Student: The target is the TrfB transcriptional repressor protein domain-containing protein from a Gammaproteobacteria bacterium: MNAMNNDQFDKLSELIDSDGGPGAQGARLVLVEGVRAKEAAEVVGVTFQSVYKSVRRFKKAFELAKAVHQ

The starting antibody Fv, numbered sequentially along each chain, is: VH: QVQLVQSGAEVKKPGSSVKVSCKASGGSLSSSSESWVRQAPGQGLEWMGGIYFSKGEPNYAQKFQGRVTITADESTSTAYMELSSLRSEDTAVYYCAREVALSLWTFDIWGQGTMVTVSS VL: DIQMTQSPSTLSASVGDRVTITCRASRDDYDFLAWYQQKPGKAPKLLIYLGDFLASGVPSRFSGSGSGTEFTLTISSLQPDDFATYYCQQATEDDEYTFGGGTKVEIK

Modelled complex:
């Protein structure tokens, strides 16, 4: 089961003021489509660490948003 | 809720092979990976290898490269680990473990363990 | 490969104590670590993932922290159910996994 859908990802992107760059595009592949982080990094042309940091940033925002909404 | 059920305990002679099965029930193998982790008596956890179902390619720890084969059969929701050229040091409990959701590099669900004893 | 050094190997504590377990990685590649609890004869149970996210159903007295090469698991007030062995776990970008050597938490 995926962590979030595209609509949720888009809303979180707005909330955290993401620039939508390659790192964020890699995070979408991971969190929405279930692609492995290394593969996502290769697809979007950035480092694994860049994708990983973006994944963590979006996942953190997701968990905090859940806590606020409850 | 997915549950992982492993095949029963095995007693093996040195030089032989063992194949342990891990069947998923209440779900499917389609969304994640499955790994094998062993634990010798009184010792810690040791990752042996795993397989990502989307790619169908196994990945093995260097220590076990050449001795371990990990496969999956999606039609039966079952994964297998085969360890060859067994030695007494391979006596351990062998766990299957599943990385569910998100490829977050963690093992959310574990099988009950399979004791493999290698003795003369 | 990443080497994980977990300390202490054994820790004696009383109910109500604050317990801290440390895991150190040989490389500064990732800001995440998983923590597992294992009781004798049972499979490990996930406690913490991505360094500080609490797994579902895990009591709030458990917390994870750290970054770079040093990570900690803290139990704020040890309960009888918490006497167990704890393992950290990290992964590489090539999906290779490494466990720490374990910390056995025993009754003092």
């Amino acid at each position: 089961m995926n962590a979030m859908n595209n609509d949720q990802f888009d809303k979180l992107s707005e909330l955290i003021d993401s620039d939508g760059g390659p790192g964020a595009q890699g995070a979408r592949l991971v969190l929405v489509e279930g692609v492995r982080a290394k593969e996502a990094a290769e697809v979007v042309g950035v480092t694994f660490q860049s994708v990983y940091k973006s994944v963590r940033r979006f996942k953190k925002a997701f968990e905090l948003a859940k806590a606020v909404h409850q | 809720q997915v549950q992982l059920v492993q095949s029963g305990a095995e007693v093996k002679k040195p030089g032989s092979s063992v194949k342990v099965s891990c069947k998923a029930s209440g779900g499917s193998l389609s969304s994640s990976s499955e790994s094998w982790v062993r634990q010798a008596p009184g010792q810690g956890l040791e990752w042996m290898g795993g397989i990502y179902f989307s790619k169908g390619e196994p990945n093995y720890a260097q220590k076990f490269q050449g001795r371990v084969t990990i496969t999956a059969d999606e039609s039966t929701s079952t994964a297998y680990m085969e360890l060859s050229s067994l030695r007494s040091e391979d006596t351990a409990v062998y766990y299957c473990a599943r990385e569910v959701a998100l490829s977050l590099w963690t093992f959310d669900i574990w099988g009950q363990g399979t004791m493999v004893t290698v003795s003369s | 490969d990443i080497q994980m050094t977990q300390s202490p190997s054994t820790l004696s504590a009383s109910v109500g104590d604050r317990v801290t377990i440390t895991c150190r990685a040989s490389r500064d590649d990732y800001d995440f670590l998983a923590w597992y609890q294992q009781k004798p004869g049972k499979a490990p149970k996930l406690l913490i993932y991505l360094g500080d996210f609490l797994a579902s159903g895990v009591p709030s007295r458990f917390s994870g922290s750290g970054s770079g090469t040093e990570f900690t698991l803290t139990i704020s007030s040890l309960q009888p159910d918490d006497f167990a062995t704890y393992y950290c776990q990290q992964a590489t970008e090539d999906d290779e996994y490494t466990f720490g050597g374990g910390t056995k938490v025993e009754i003092k």

Tutor: Every structure and change in binding here is a prediction, not a measurement.

Student: How does L:Y49→F, in the light-chain framework, stack up against the starting design?

Tutor: Roughly level, as predicted. Either ring rests against the target's K59, so the hydroxyl seems dispensable. The starting design remains the incumbent.

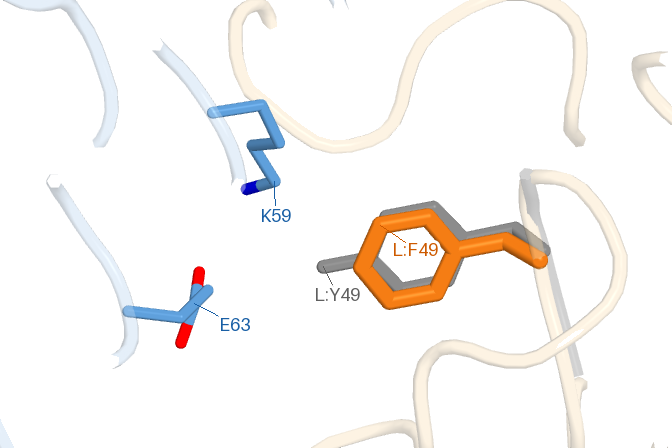
L:Y49→F beside K59 and E63, with the old side chain gray, the new one orange and target residues blue. In every panel, a dashed line is a polar contact in that particular model; some don't hold up in repeat predictions, and the text doesn't count them.

Student: Suppose we introduce H:A101→M in the heavy chain's CDR-H3?

Tutor: Probably little change in predicted binding. Alanine has no steady contact; methionine reaches the target's M1, and L:L50 gains packing against R56, without evident benefit.

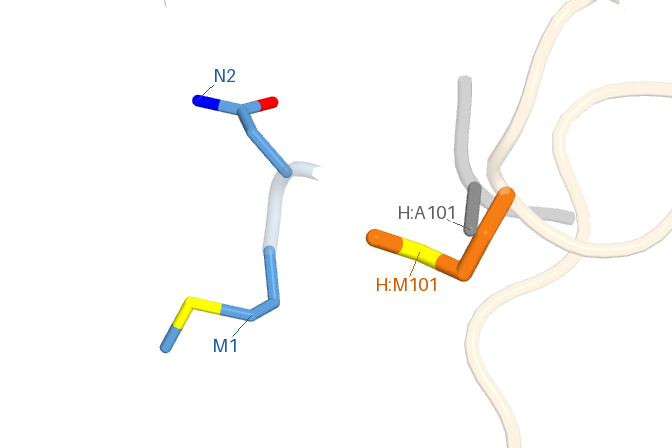
H:A101→M near target M1 and N2.

Student: Do H:Y52→T, H:K55→Y and H:S103→R together leave binding unchanged?

Tutor: Essentially yes, in the model. In CDR-H2, threonine only grazes target R36, where tyrosine packed, and a hydrogen bond replaces the salt bridge to E39. Position H:103 makes no steady contact either way.

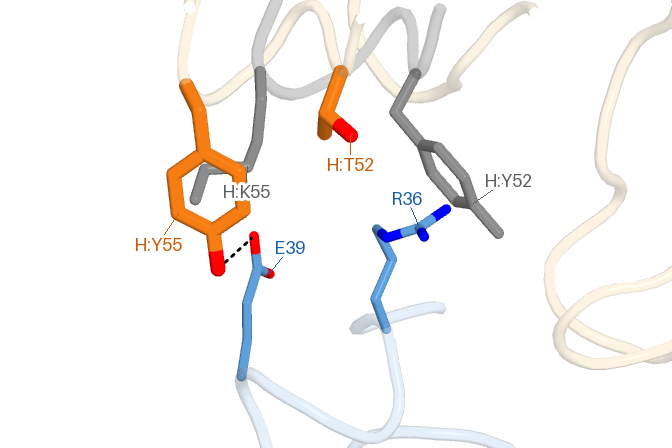
H:K55→Y and H:Y52→T with target R36 and E39.

Student: Is L:D29→K, in CDR-L1, an improvement or a regression?

Tutor: Neither; it is predicted on par. Both residues merely brush target Q49, which may be why reversing the charge matters little.

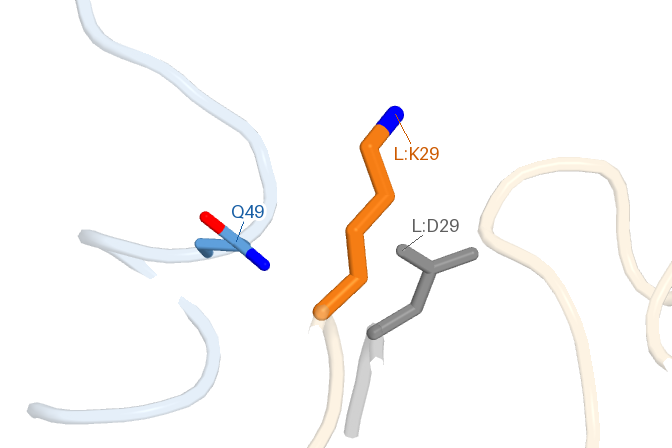
L:D29→K beside target Q49.

Student: Does H:L102→I tend to improve or spoil binding?

Tutor: Neither, by prediction. Leucine lies against target N2, A3 and K59, while isoleucine keeps only A3, so that fuller packing appears optional.

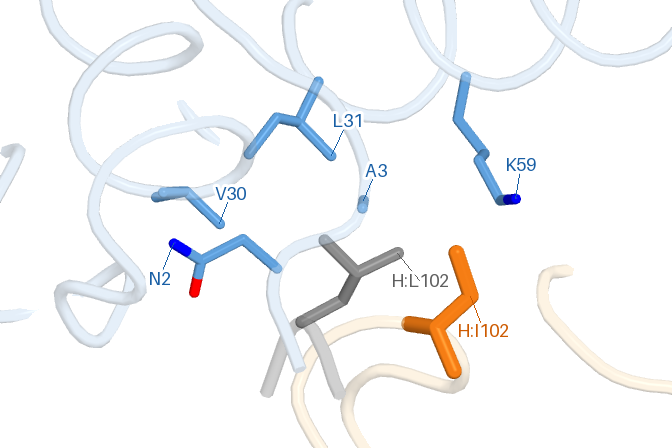
H:L102→I among target N2, A3 and K59.

Student: How does the variant with L:Y49→G, L:L50→P and L:D94→V compare?

Tutor: It is predicted to fall behind, with no reliable placement on the target. Glycine removes the ring against K59, proline may disturb the backbone that hydrogen-bonds to R56, and valine cannot form the salt bridge to K38. Any could contribute.

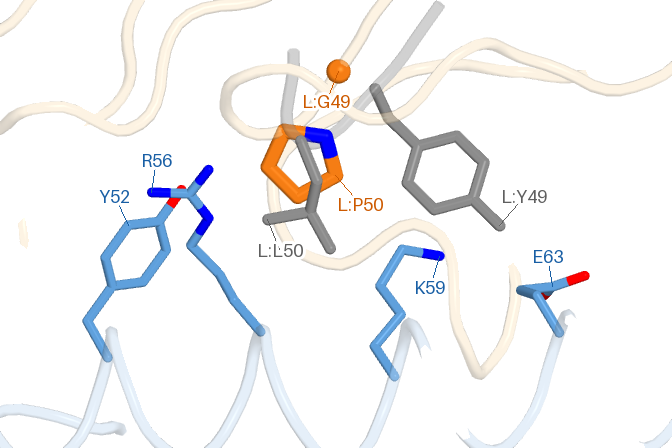
L:L50→P and L:Y49→G near target Y52, R56, K59 and E63.

Student: What would happen with L:L50→I in CDR-L2?

Tutor: Expected binding hardly moves. Isoleucine keeps the backbone hydrogen bond to target R56 and adds packing there, a conservative exchange.

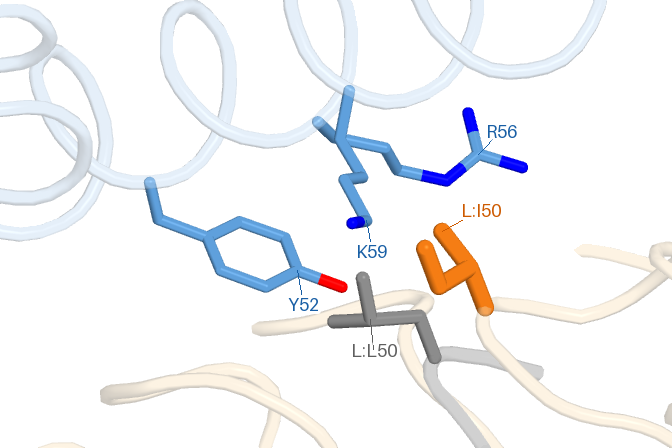
L:L50→I with target Y52, R56 and K59.

Student: Is binding unchanged by H:Y52→S, L:D31→F and L:E93→M?

Tutor: Yes, about the same by prediction. Serine loses target R36, phenylalanine gives up a backbone hydrogen bond to target Y52, and methionine sits against F48 as glutamate did. The contacts don't explain why those losses are tolerated.

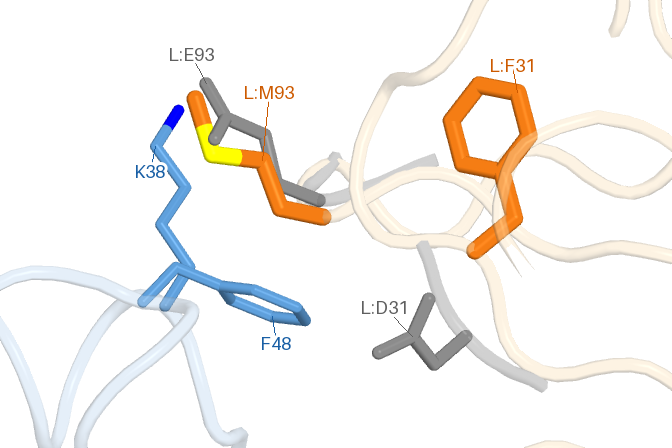
L:D31→F and L:E93→M with target K38 and F48, the old binder overlaid on the new pose.

Student: Are H:L102→R, L:Y30→E and L:F53→N together an improvement or a regression?

Tutor: A predicted regression, and the binding geometry becomes uncertain. Polar groups replace side chains that packed against the target: H:L102 on N2, A3 and K59, L:Y30 on F48, and L:F53 on K59, K60 and E63. Lost nonpolar contact is a plausible cause, but we cannot single out one mutation.

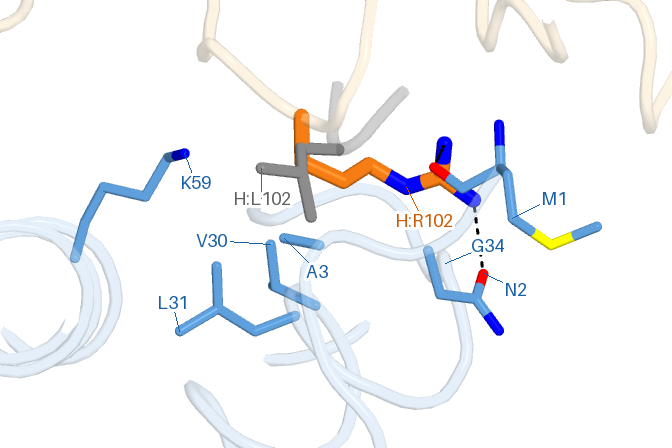
H:L102→R near target M1, N2, A3 and K59.

Student: Does H:Y52→L help or hurt?

Tutor: It seems to do neither in the model. Leucine takes over the packing against target R36, so an aromatic ring looks unnecessary.

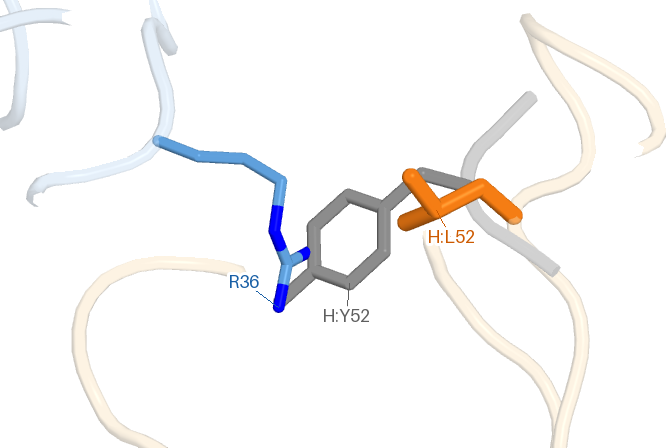
H:Y52→L against target R36.

Student: Where does L:E93→A, in CDR-L3, stand against the incumbent?

Tutor: About level in predicted binding. Even alanine touches target F48, suggesting the carboxylate contributes little. L:L50 also picks up packing against target Y52 and R56.

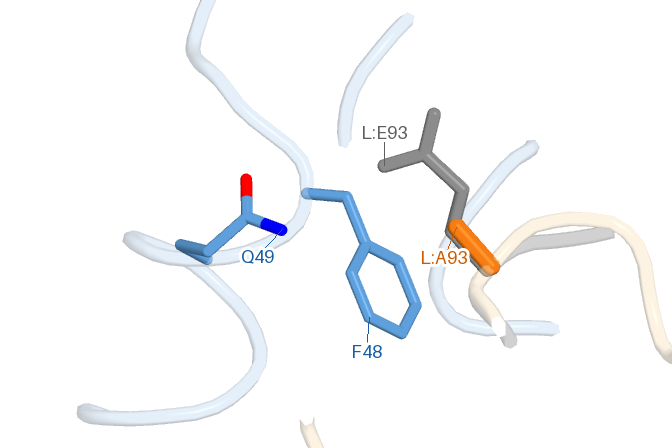
L:E93→A near target F48 and Q49.

Student: Suppose we make L:F32→D?

Tutor: Little predicted change in binding, although the binder shifts. Phenylalanine's contacts with target Y52 give way to a salt bridge with K59. The backbone hydrogen bonds from L:D31 and L:L50 go, while H:S54 bonds to target G34 and L:Y49 to E63. Gains may offset losses.

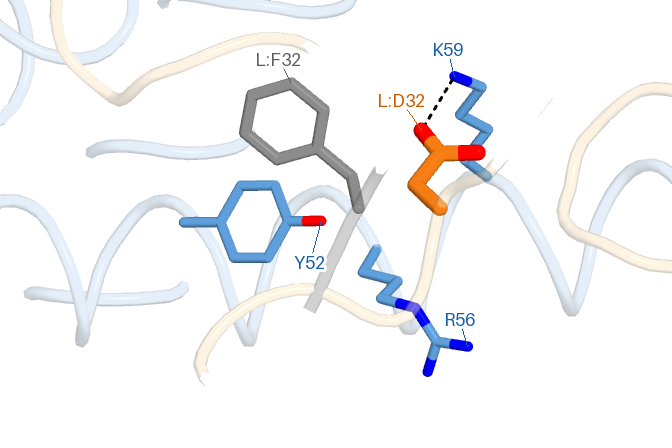
L:F32→D with target Y52, R56 and K59.

Student: Does L:Y30→F leave binding as it is?

Tutor: Yes, as far as the prediction goes. The ring still meets target F48, apparently without needing its hydroxyl.

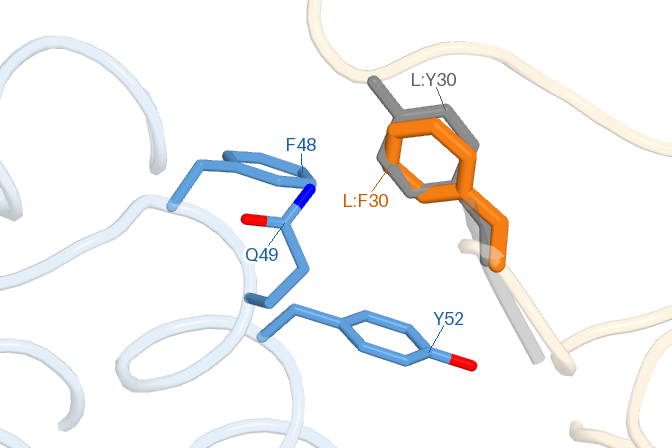
L:Y30→F beside target F48, Q49 and Y52.

Student: Is combining L:Y30→L, L:E93→D and L:D94→S a step forward or back?

Tutor: Neither; it is modelled on par. Leucine covers target F48 and Y52, and aspartate keeps F48 while adding a backbone hydrogen bond to K38. These may compensate for serine losing the K38 salt bridge.

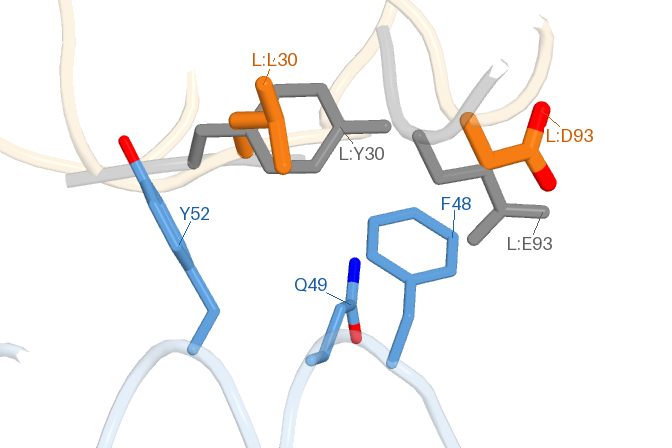
L:Y30→L and L:E93→D near target F48, Q49 and Y52.

Student: Do H:A101→P, H:L102→G and L:E93→D improve or spoil binding?

Tutor: Neither, by prediction. Proline just skims target N2 and G34, glycine retains only glancing contact with A3 and K59, and aspartate stays against F48.

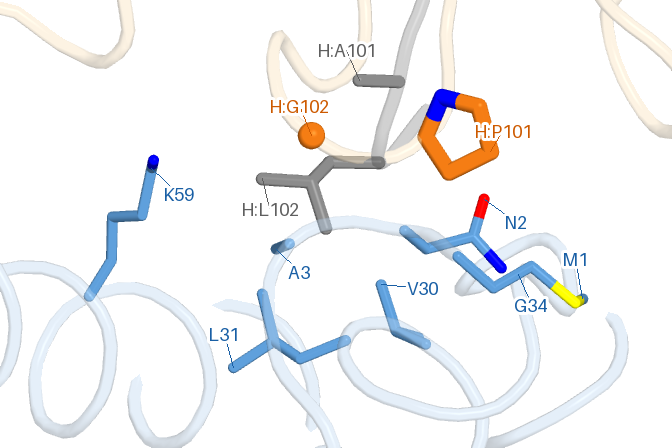
H:L102→G and H:A101→P near target N2, A3, G34 and K59.

Student: How do L:L50→I, L:F53→G and L:E93→D fare against the incumbent?

Tutor: Far behind in predicted binding, with no dependable pose. L:L50→I was tolerated alone and L:E93→D in other combinations, so suspicion falls on L:F53→G. It removes the ring lying across target K59, K60 and E63, whose long side chains offer a nonpolar surface. That remains an inference, since this mutation is not tested alone.

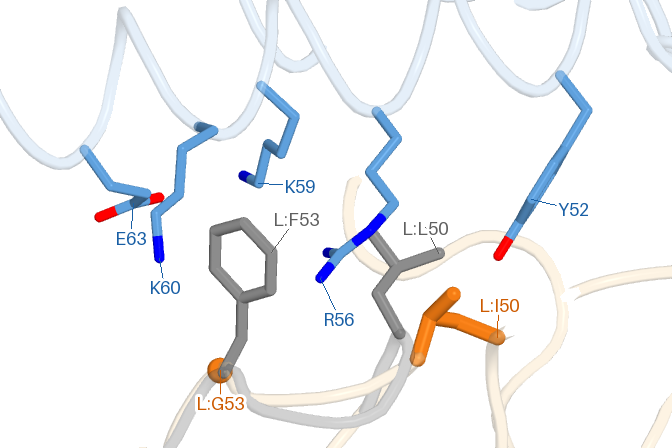
L:L50→I and L:F53→G with target R56, K59, K60 and E63, the variant overlaid on the earlier pose.

Student: What if H:A101→P is introduced by itself?

Tutor: Binding is predicted to improve, and this becomes the incumbent. Proline packs against target A3, where alanine had no lasting contact. H:L102 gains a backbone-to-backbone hydrogen bond with N2, and L:Y49 bonds to E63, though L:Y30 leaves F48. Proline may steady CDR-H3 in a way methionine cannot; earlier, the accompanying glycine may have cancelled that benefit.

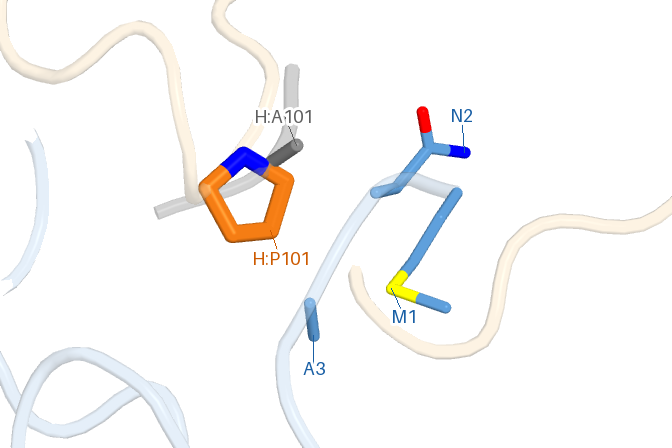
H:A101→P beside target M1, N2 and A3.

Student: On that incumbent, do H:L102→T, L:D31→L and L:F32→P leave binding unchanged?

Tutor: No, predicted binding goes up, and all three are kept. Threonine trades leucine's contacts with target M1, N2, A3 and F62 for a backbone hydrogen bond to K59. L:D31→L gives up target Y52 and a salt bridge with R56 to pack against F48, while L:P32 still touches target F48 and Y52. Elsewhere, H:W105 reaches V55 and H:Y52 hydrogen-bonds to R36, but L:Y49 loses its hydrogen bonds. Better nonpolar coverage may explain the gain, though no one mutation can take the credit.

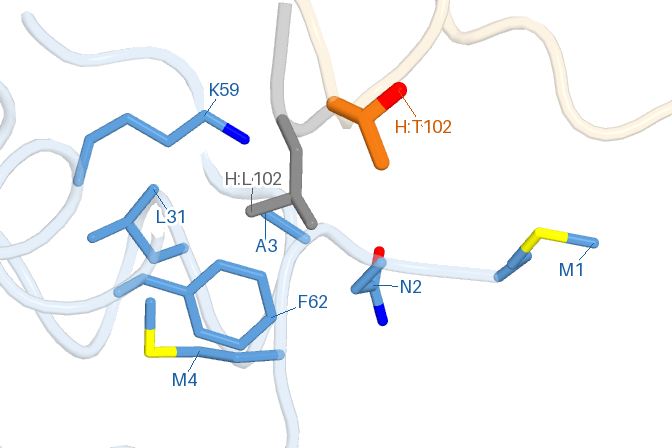
H:L102→T near target M1, N2, A3, K59 and F62.

Student: Which design is best overall?

Tutor: The one carrying H:A101→P, H:L102→T, L:D31→L and L:F32→P. It is predicted to bind far better than the start, with a confidently modelled interface: VH: QVQLVQSGAEVKKPGSSVKVSCKASGGSLSSSSESWVRQAPGQGLEWMGGIYFSKGEPNYAQKFQGRVTITADESTSTAYMELSSLRSEDTAVYYCAREVPTSLWTFDIWGQGTMVTVSS VL: DIQMTQSPSTLSASVGDRVTITCRASRDDYLPLAWYQQKPGKAPKLLIYLGDFLASGVPSRFSGSGSGTEFTLTISSLQPDDFATYYCQQATEDDEYTFGGGTKVEIK

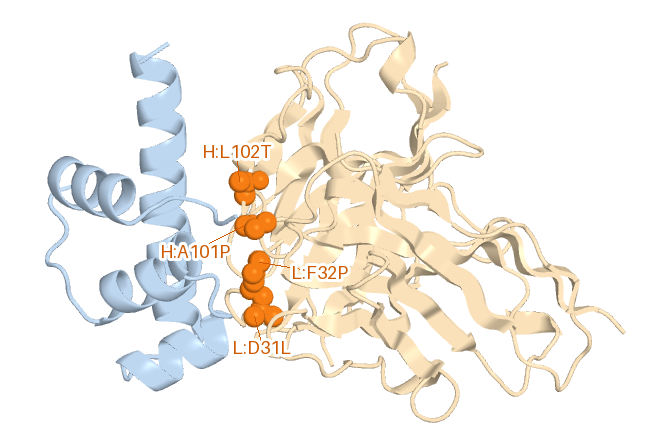
The final complex, with the target pale blue, the binder pale orange and side chains that differ from the start as orange spheres.

Student: What does this target want from a binder?

Tutor: The predictions favor nonpolar cover for its helical F48 and Y52, supplied by H:W105, L:L31 and L:P32, with L:Y30 alongside. They favor proline at H:101 against the target's N-terminus, rings at L:49 and especially L:53 along the K59 helix, and leucine or isoleucine at L:50, its backbone bonded to R56.

Complementary charges complete the interface: H:E99 and L:D95 pair with R36, L:D94 with K38, L:D52 with R56, and H:K55 with E39, although variants lacking the K38 or E39 bridge hold level. H:Y52, L:D29 and L:E93 tolerate substitution, and H:W105 is never varied. The predictions disfavor combinations that strip the ring from L:49 or L:53, even though the surface beneath looks charged.